# A nanobody against PqqD

The target is PqqD, a pyrroloquinoline quinone biosynthesis protein from Planctomycetota.

Target sequence: MNFKKPKKKQKGIITQDIGDEVVLRNADQKTIHVLNTTARIIWDICDGEHTVEDMEHQLRERFSIPDNVNVLDDILNTLNTLSEKGMLEEL

The binder is a 116-residue nanobody, starting from this sequence: EVQLVESGGGLVQPGRSLTLSCAASGFTSGIIFAGWYRQAPGKQRELVAAILRAFPNQADSVKGRFTISRDNAKNSIYLQMNSLRPEDTALYYCAADINFIGQQYWGQGTQVTVSS

Predicted structure:
Amino acid sequence: MNFKKPKKKQKGIITQDIGDEVVLRNADQKTIHVLNTTARIIWDICDGEHTVEDMEHQLRERFSIPDNVNVLDDILNTLNTLSEKGMLEEL
Amino acid sequence: EVQLVESGGGLVQPGRSLTLSCAASGFTSGIIFAGWYRQAPGKQRELVAAILRAFPNQADSVKGRFTISRDNAKNSIYLQMNSLRPEDTALYYCAADINFIGQQYWGQGTQVTVSS
């Protein structure tokens, strides 16, 4: 998968906010997924205009994560999971 | 079998402090994300504090009053609640995840009542 600027699938995904989490429903696959606060930060900027580096910056700011702590692998794993679940546009 | 068991709730006077504990067991992978949530009758459940690995964050409504922490050796997650107010009255839940996205595990909750 190319994750330069990940983008939410434009059709077939319904989002519902439940406080600080979000529920994603894939109508085509009839699946439901709940994103916690961390995954939601990543999901909210999957707009085709933000990079994985942008996602890293937001996580570090939100949780005051030091530069020497690796969060990139966590972000890539999340994006892979979203892609496998049909939530991201193909490139 | 994964279990989260909350304790430390009770009846306290306004302005006092409580420490909630969440004992975790049965996890075969390390907990990556943990949070304390609360729900008052008739209200939506809300996240009050979260910890990502070792890095805490708290909701604006409790900022400066509540602190989340964890002790990996004891497999426990704590919520220190200071300067308690009647509006903090709620059932408090602990939740934990072993990754950023996936199944979240929940405890049964512990009641906190702040009243004169």
């Amino acid at each position: 998968m190319n994750f330069k600027k990940p983008k939410k699938k434009q059709k077939g995904i319904i989002t519902q906010d439940i406080g600080d989490e979000v529920v994603l429903r894939n109508a085509d696959q009839k699946t439901i997924h709940v994103l916690n606060t961390t995954a939601r930060i990543i999901w909210d900027i999957c707009d085709g205009e933000h990079t994985v580096e942008d996602m890293e910056h937001q996580l570090r700011e939100r949780f005051s994560i030091p530069d020497n702590v690796n969060v990139l692998d966590d972000i890539l794993n999340t994006l892979n999971t979203l892609s496998e679940k049909g939530m991201l546009e193909e490139l | 079998e994964v279990q989260l068991v909350e304790s430390g709730g009770g009846l306290v006077q306004p302005g006092r402090s409580l420490t909630l504990s969440c004992a975790a067991s049965g996890f075969t992978s390390g907990i990556i994300f943990a949070g304390w949530y609360r729900q008052a009758p008739g209200k939506q459940r809300e996240l009050v504090a979260a910890i990502l690995r070792a890095f805490p964050n708290q909701a604006d409504s409790v900022k400066g009053r509540f602190t989340i922490s964890r002790d990996n050796a004891k497999n426990s997650i704590y919520l220190q609640m200071n300067s308690l107010r009647p509006e903090d009255t709620a059932l408090y839940y602990c939740a934990a995840d072993i990754n950023f996205i996936g199944q979240q595990y929940w405890g049964q909750g512990t009641q906190v009542t702040v009243s004169s």

Both chains are numbered sequentially, without an antibody numbering scheme. The site on the target includes a hydrophobic patch of Phe63, Ile65, Pro66 and Val69, which meets the binder's CDR2 loop. CDR3 lies against target Asn36 and helical residues including Thr38, Ile42, Asp74 and Thr78, while the framework reaches target Asp20.

All structures, and all judgments of whether binding rises, falls or holds, are computed rather than measured. Each round alters the best design so far, called the parent sequence, and is compared with it.

## CDR2 and the hydrophobic patch

In round 1, the predicted affinity of L52M/P56V is classed as compromised. In the parent sequence, Leu52 rests against target Phe63 and Pro56 grazes it. The variant cannot be placed reliably on the target, so no new contacts explain the loss. Both substitutions add flexibility, which may unsettle the loop.

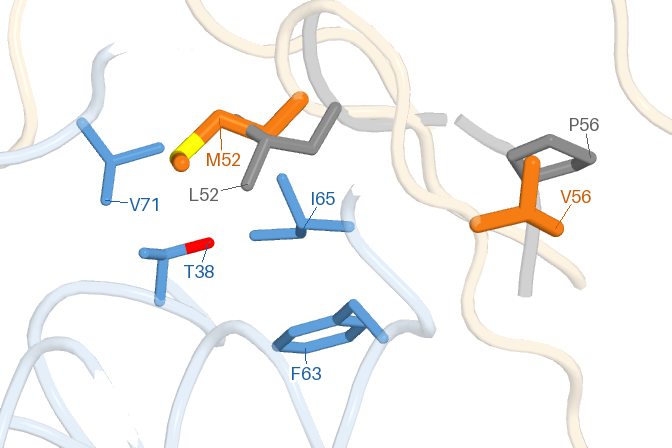
L52M/P56V beside target Thr38, Phe63, Ile65 and Val71, with old side chains gray, new ones orange and target residues blue. In every panel, a dashed line is a polar contact in that particular model; the discussion ignores those that don't recur across predictions.

The G30T/F55Y variant of round 2 roughly keeps its predicted affinity. Binder position 30 makes no lasting contact as glycine or threonine. Tyr55 covers the same four patch residues as Phe55, suggesting room for the added hydroxyl. The parent sequence is retained.

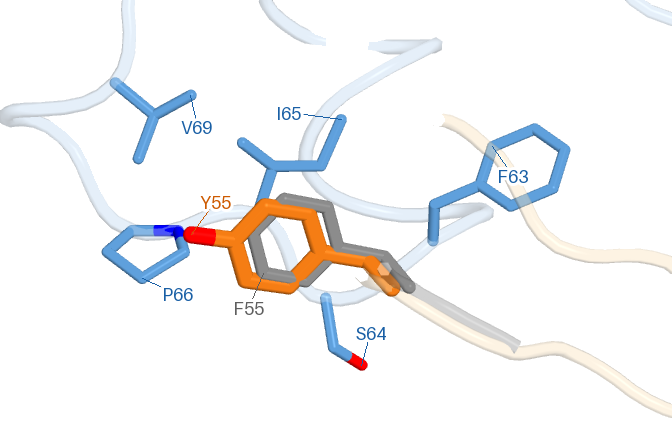
F55Y with target Phe63, Ser64, Ile65, Pro66 and Val69.

Round 3 concerns F55M/N57F, and modelled binding worsens. The binder gives up the ring covering the patch and the Asn57 amide, where the parent sequence hydrogen-bonds to the backbone of target Arg62. Either loss could matter, but the variant has no dependable placement to show which.

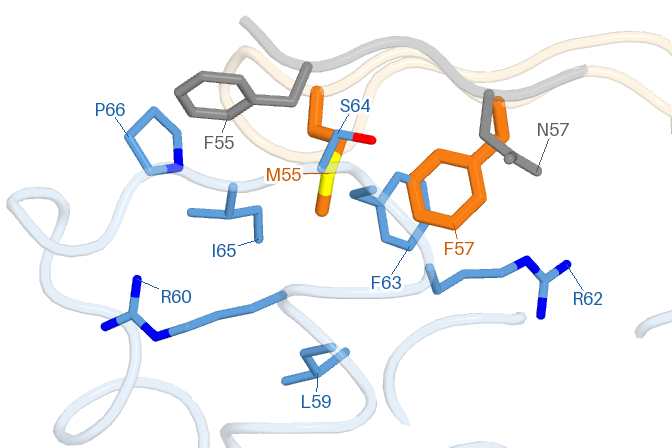
F55M/N57F laid onto the earlier design's pose, with target Arg62, Phe63, Ile65 and Pro66.

## Around target Asn36

Introduce D97Q/N99S, in round 4, and the result is a large improvement in predicted binding. Binder Gln97 keeps the hydrogen bond that aspartate makes to target Asn36 and also lies against that residue, while position 99 only brushes it before and after. A longer, neutral amide may fit this uncharged polar spot better, although neither substitution is tested alone. Binder Phe33, Tyr37 and Gln104 also gain contacts with target Asn36, Glu21 and Val34, respectively. Both substitutions enter the parent sequence.

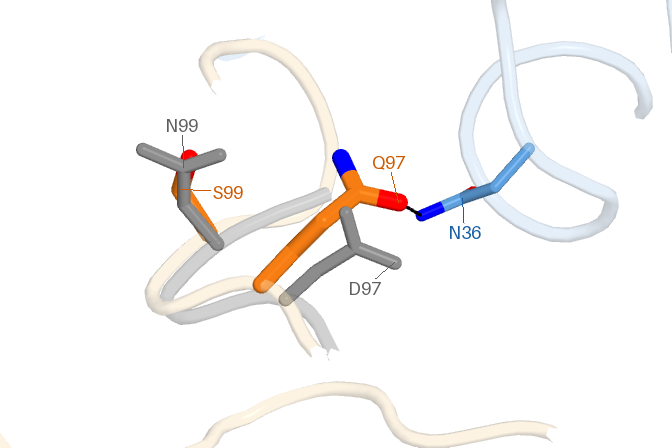
D97Q/N99S with target Asn36.

In round 5, F33Y/N57S is expected to leave the strength of the complex about unchanged. Either ring at binder position 33 touches target Asn36 and Thr38. Ser57, small and polar like asparagine, preserves the hydrogen bonds to target Arg62 and the contact with Phe63. Neither substitution is carried forward.

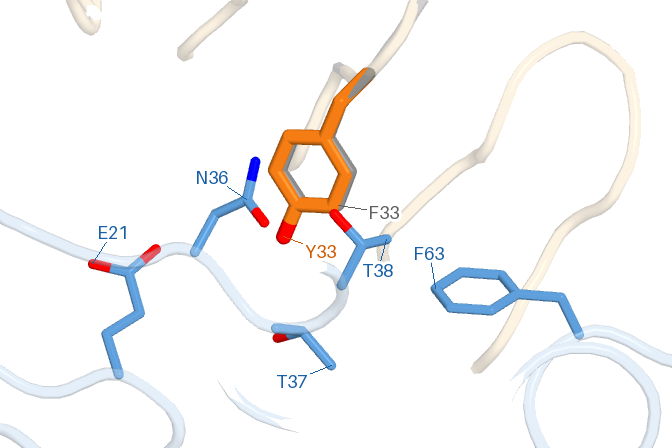
F33Y with target Glu21, Asn36, Thr37, Thr38 and Phe63.

## From target Arg62 to Asp74

For L52I/F55W, in round 6, predicted affinity is severely compromised. Binder Ile52 trades target Thr38 for Ile65, while Trp55 holds target Pro66 and Val69 but leaves Phe63 and Ile65. The larger indole may sit poorly on the patch. Farther away, binder Phe100 loses its backbone hydrogen bond to target Asn36.

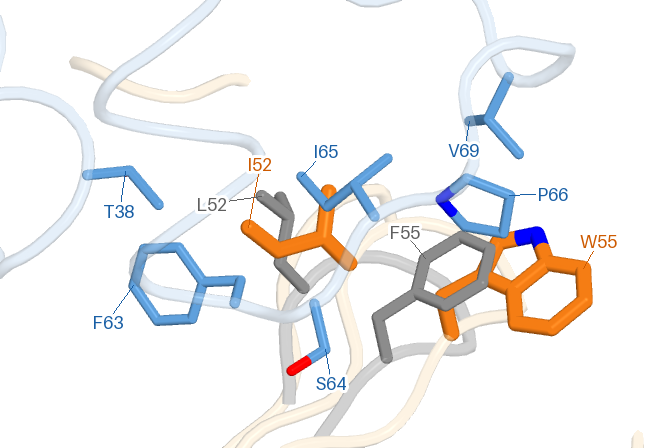
L52I/F55W with target Thr38, Phe63, Ile65, Pro66 and Val69.

The R53Y/F55Y/Q104A variant of round 7 gains predicted affinity. Binder Arg53 forms a salt bridge with target Asp74, whereas Tyr53 hydrogen-bonds to it and also lies against target Ile65 and Val69. Tyrosine plausibly suits this border between acidic and nonpolar surface, though its contribution is not isolated. Binder Tyr55 preserves the patch contacts, and Ala104 gives up target Val34. All three substitutions are carried forward.

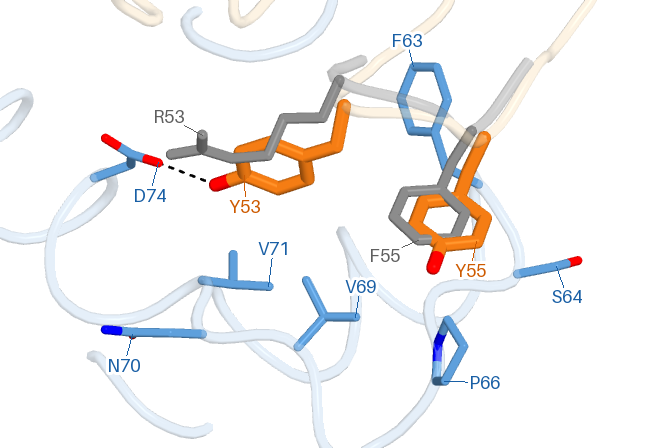
R53Y/F55Y with target Phe63, Pro66, Val69 and Asp74.

Round 8 concerns L52Y/Y53F/N57D, and computed binding worsens sharply. Without its hydroxyl, binder residue 53 scarcely reaches target Asp74, and the bulky Tyr52 takes over the hydrogen bond. Binder Asp57 forms a salt bridge with target Arg62 in place of the bond to its backbone. These new interactions apparently cannot repay those they replace.

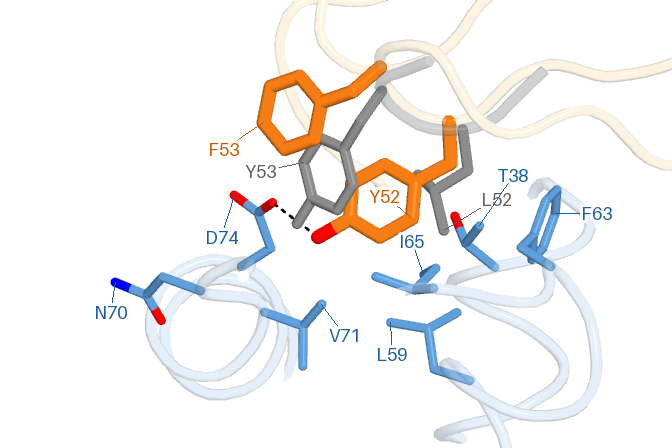
L52Y/Y53F with target Leu59, Phe63, Ile65, Val71 and Asp74.

Introducing I32Y/N57D in round 9 brings a steep decline in predicted binding. Binder Tyr32 meets target Asp74 more fully than isoleucine does, and Asp57 again pairs with target Arg62, while binder Tyr37 loses target Glu21. Both Asp57 variants fare badly, perhaps because a carboxylate is costly to desolvate and cannot donate a hydrogen bond, but each carries other substitutions.

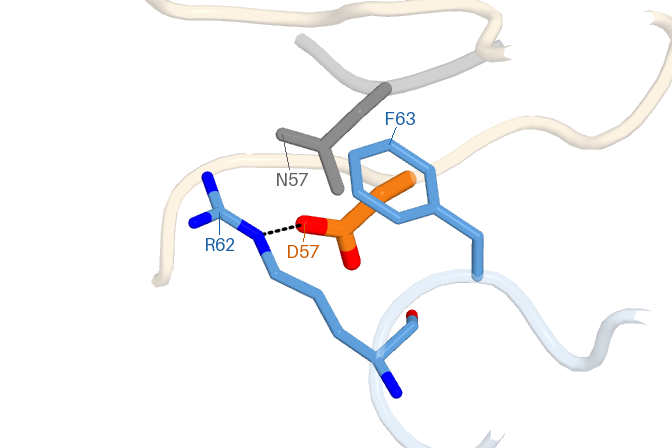
N57D with target Arg62 and Phe63.

In round 10, L52H/Y55T is expected to weaken the complex greatly. Binder His52 keeps target Phe63 but exchanges Thr38 and Ile65 for Ile41. Binder Thr55 hydrogen-bonds to the backbone of target Phe63 but no longer covers Ile65, Pro66 or Val69. A polar bond seems a poor trade for that nonpolar surface.

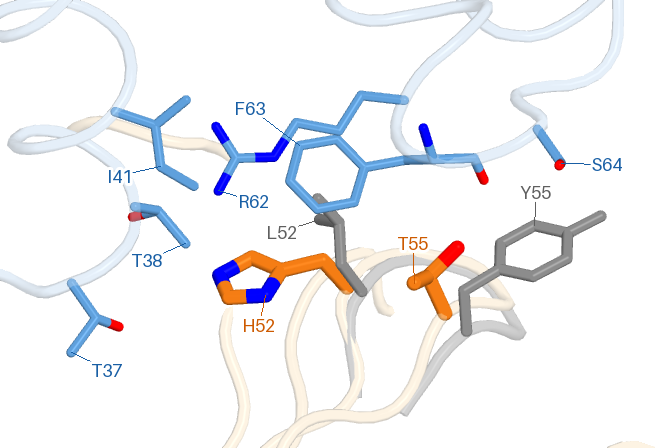
L52H/Y55T, with the old binder laid onto the new pose, near target Thr38, Ile41 and Phe63.

## CDR3 and its neighbouring loops

The predicted affinity of Y55L/F100M, in round 11, is classed as compromised. Binder Met100 retains the contacts of phenylalanine, reaches target Ile75 and adds backbone hydrogen bonds to target Thr38 and Ala39. Binder Leu55, however, touches only Pro66 of the target's patch, and binder Tyr37 parts from target Glu21. These losses may outweigh the gains.

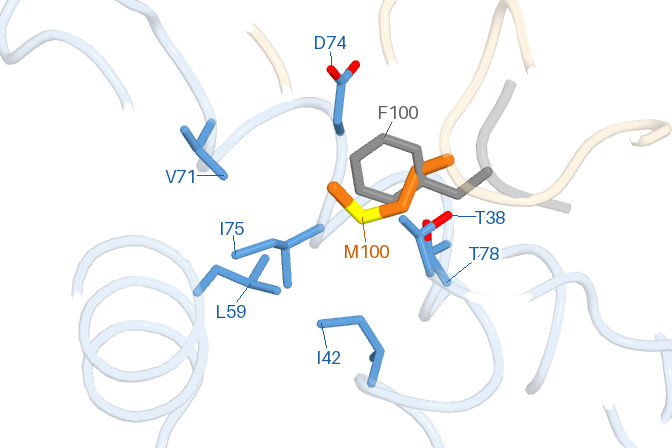
F100M with target Thr38, Ile42, Leu59, Asp74 and Ile75.

The F33L/A54G variant of round 12 loses predicted affinity. Binder Phe33 spans target Asn36, Thr37 and Thr38, whereas leucine reaches only Thr38. Binder position 54 has no persistent contact in either form, though glycine could loosen CDR2.

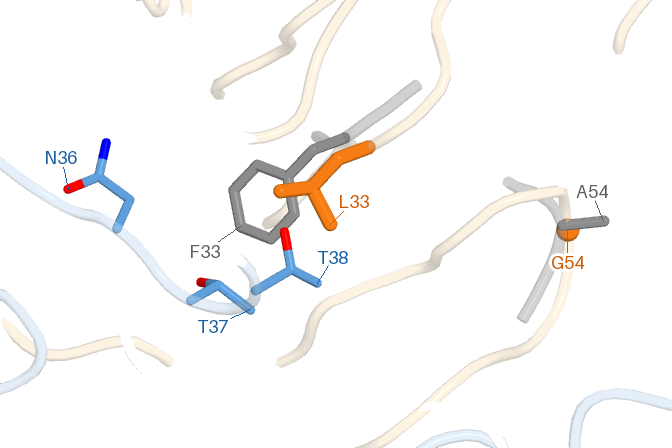
F33L/A54G with target Asn36, Thr37 and Thr38.

Round 13 concerns G102T/Q103P, and modelled binding improves. Neither original residue engages the target steadily, but Thr102 makes a backbone hydrogen bond to target Asn36. Binder Pro103 still has no regular partner. Since threonine and proline both restrict the backbone, they may hold CDR3 in a suitable shape. Both join the parent sequence.

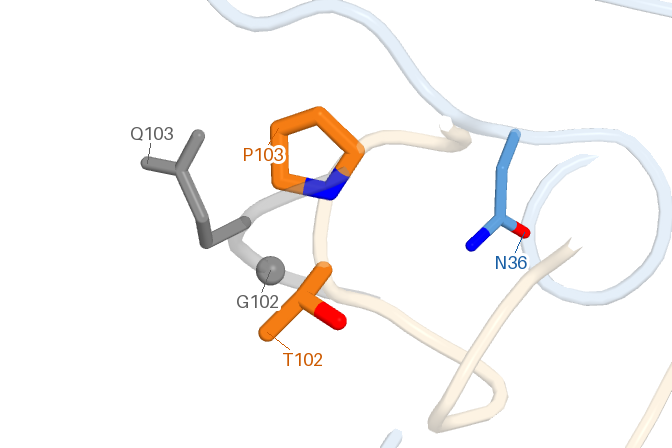
G102T/Q103P with target Asn36.

Introduce Q97S/F100N, in round 14, and predicted binding declines greatly. In the parent sequence, Gln97 hydrogen-bonds to target Asn36, Thr38 and the backbone of Thr37, while Phe100 nestles among target Thr38, Ile42, Leu59 and Asp74. The variant yields no trustworthy bound structure. Serine may be too short for the first role, and asparagine too polar for the second.

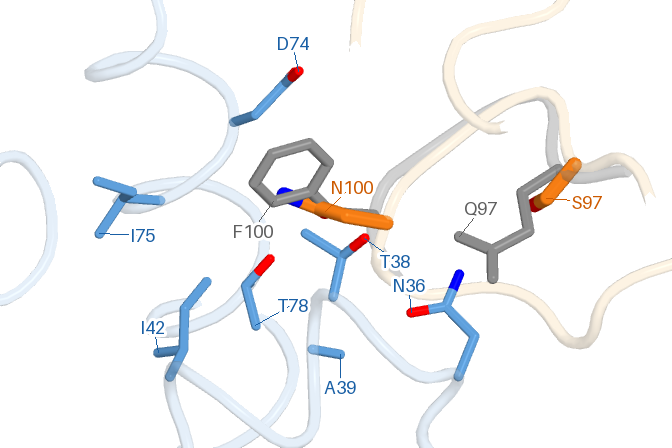
Q97S/F100N with target Asn36, Thr38, Ile42 and Asp74.

In round 15, L52A/N57M/I101L is expected to weaken the complex severely. Binder Ala52 loses target Ile65 and Met57 loses target Arg62, each retaining only the target's Phe63. Binder Leu101 merely skims target Thr78 and Thr81, against which isoleucine sits closely. Contact thins at all three positions, so none can be singled out.

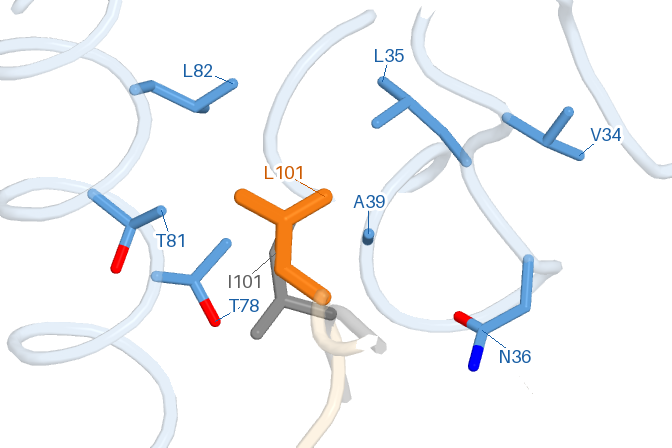
I101L with target Val34, Leu35, Thr78, Thr81 and Leu82.

For F33L/I101L, in round 16, predicted affinity is heavily compromised. Here binder Leu101 does meet target Thr78, Thr81 and Leu82, so its contacts do not explain the result. Binder Leu33 gains target Asn36 but loses Thr37 and Phe63, and binder Gln97 loses its hydrogen bonds to target Thr37 and Thr38. Disturbance of this polar network is a possible cause.

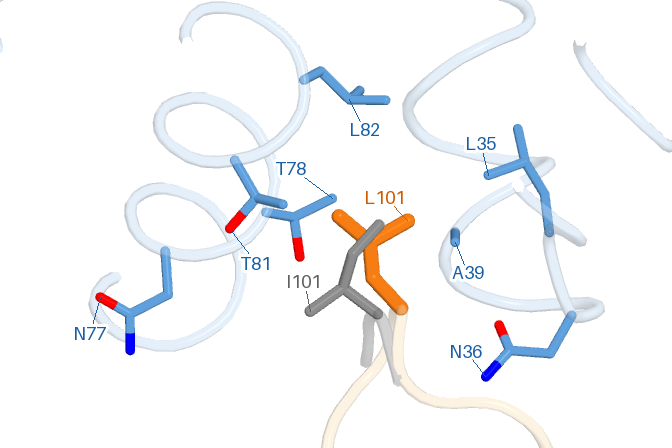
I101L with target Leu35, Ala39, Thr78, Thr81 and Leu82.

## The interface as a whole

The best design is that of round 13, which carries R53Y/F55Y/D97Q/N99S/G102T/Q103P/Q104A and is predicted to bind far better than the starting nanobody.

Final sequence: EVQLVESGGGLVQPGRSLTLSCAASGFTSGIIFAGWYRQAPGKQRELVAAILYAYPNQADSVKGRFTISRDNAKNSIYLQMNSLRPEDTALYYCAAQISFITPAYWGQGTQVTVSS

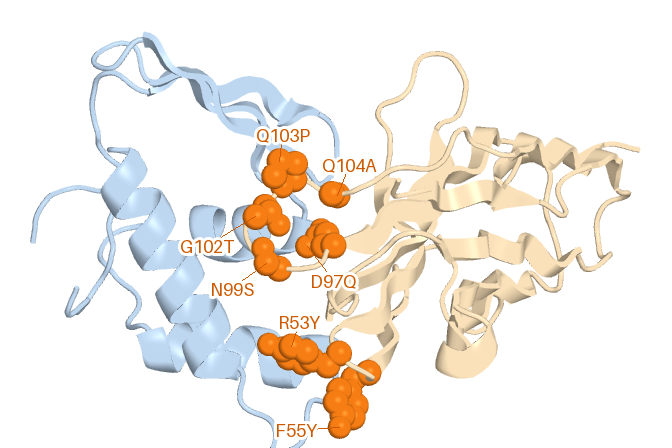
The final complex, with the target pale blue, the binder pale orange and side chains that differ from the start as orange spheres.

The predictions favor a binder that hydrogen-bonds along target Asn36 to Ala39 while covering the nearby nonpolar surfaces. In CDR3, that means a long neutral amide at 97, phenylalanine at 100 and isoleucine at 101 against the target's helices, and the conformationally restricted pair Thr102 and Pro103. In CDR2, they favor leucine at 52, tyrosine at 53 to reach both the patch and target Asp74, phenylalanine or tyrosine at 55, and a small, neutral, polar residue at 57. An aromatic ring suits CDR1 position 33.

The predictions disfavor replacing binder Leu52, placing tryptophan or a nonaromatic residue at 55, an acidic or bulky nonpolar residue at 57, and leucine at 33 or 101. Because every round combines substitutions, these preferences remain inferences. Across the site, a new salt bridge or hydrogen bond is no assurance of better predicted binding when established contacts are lost along with it.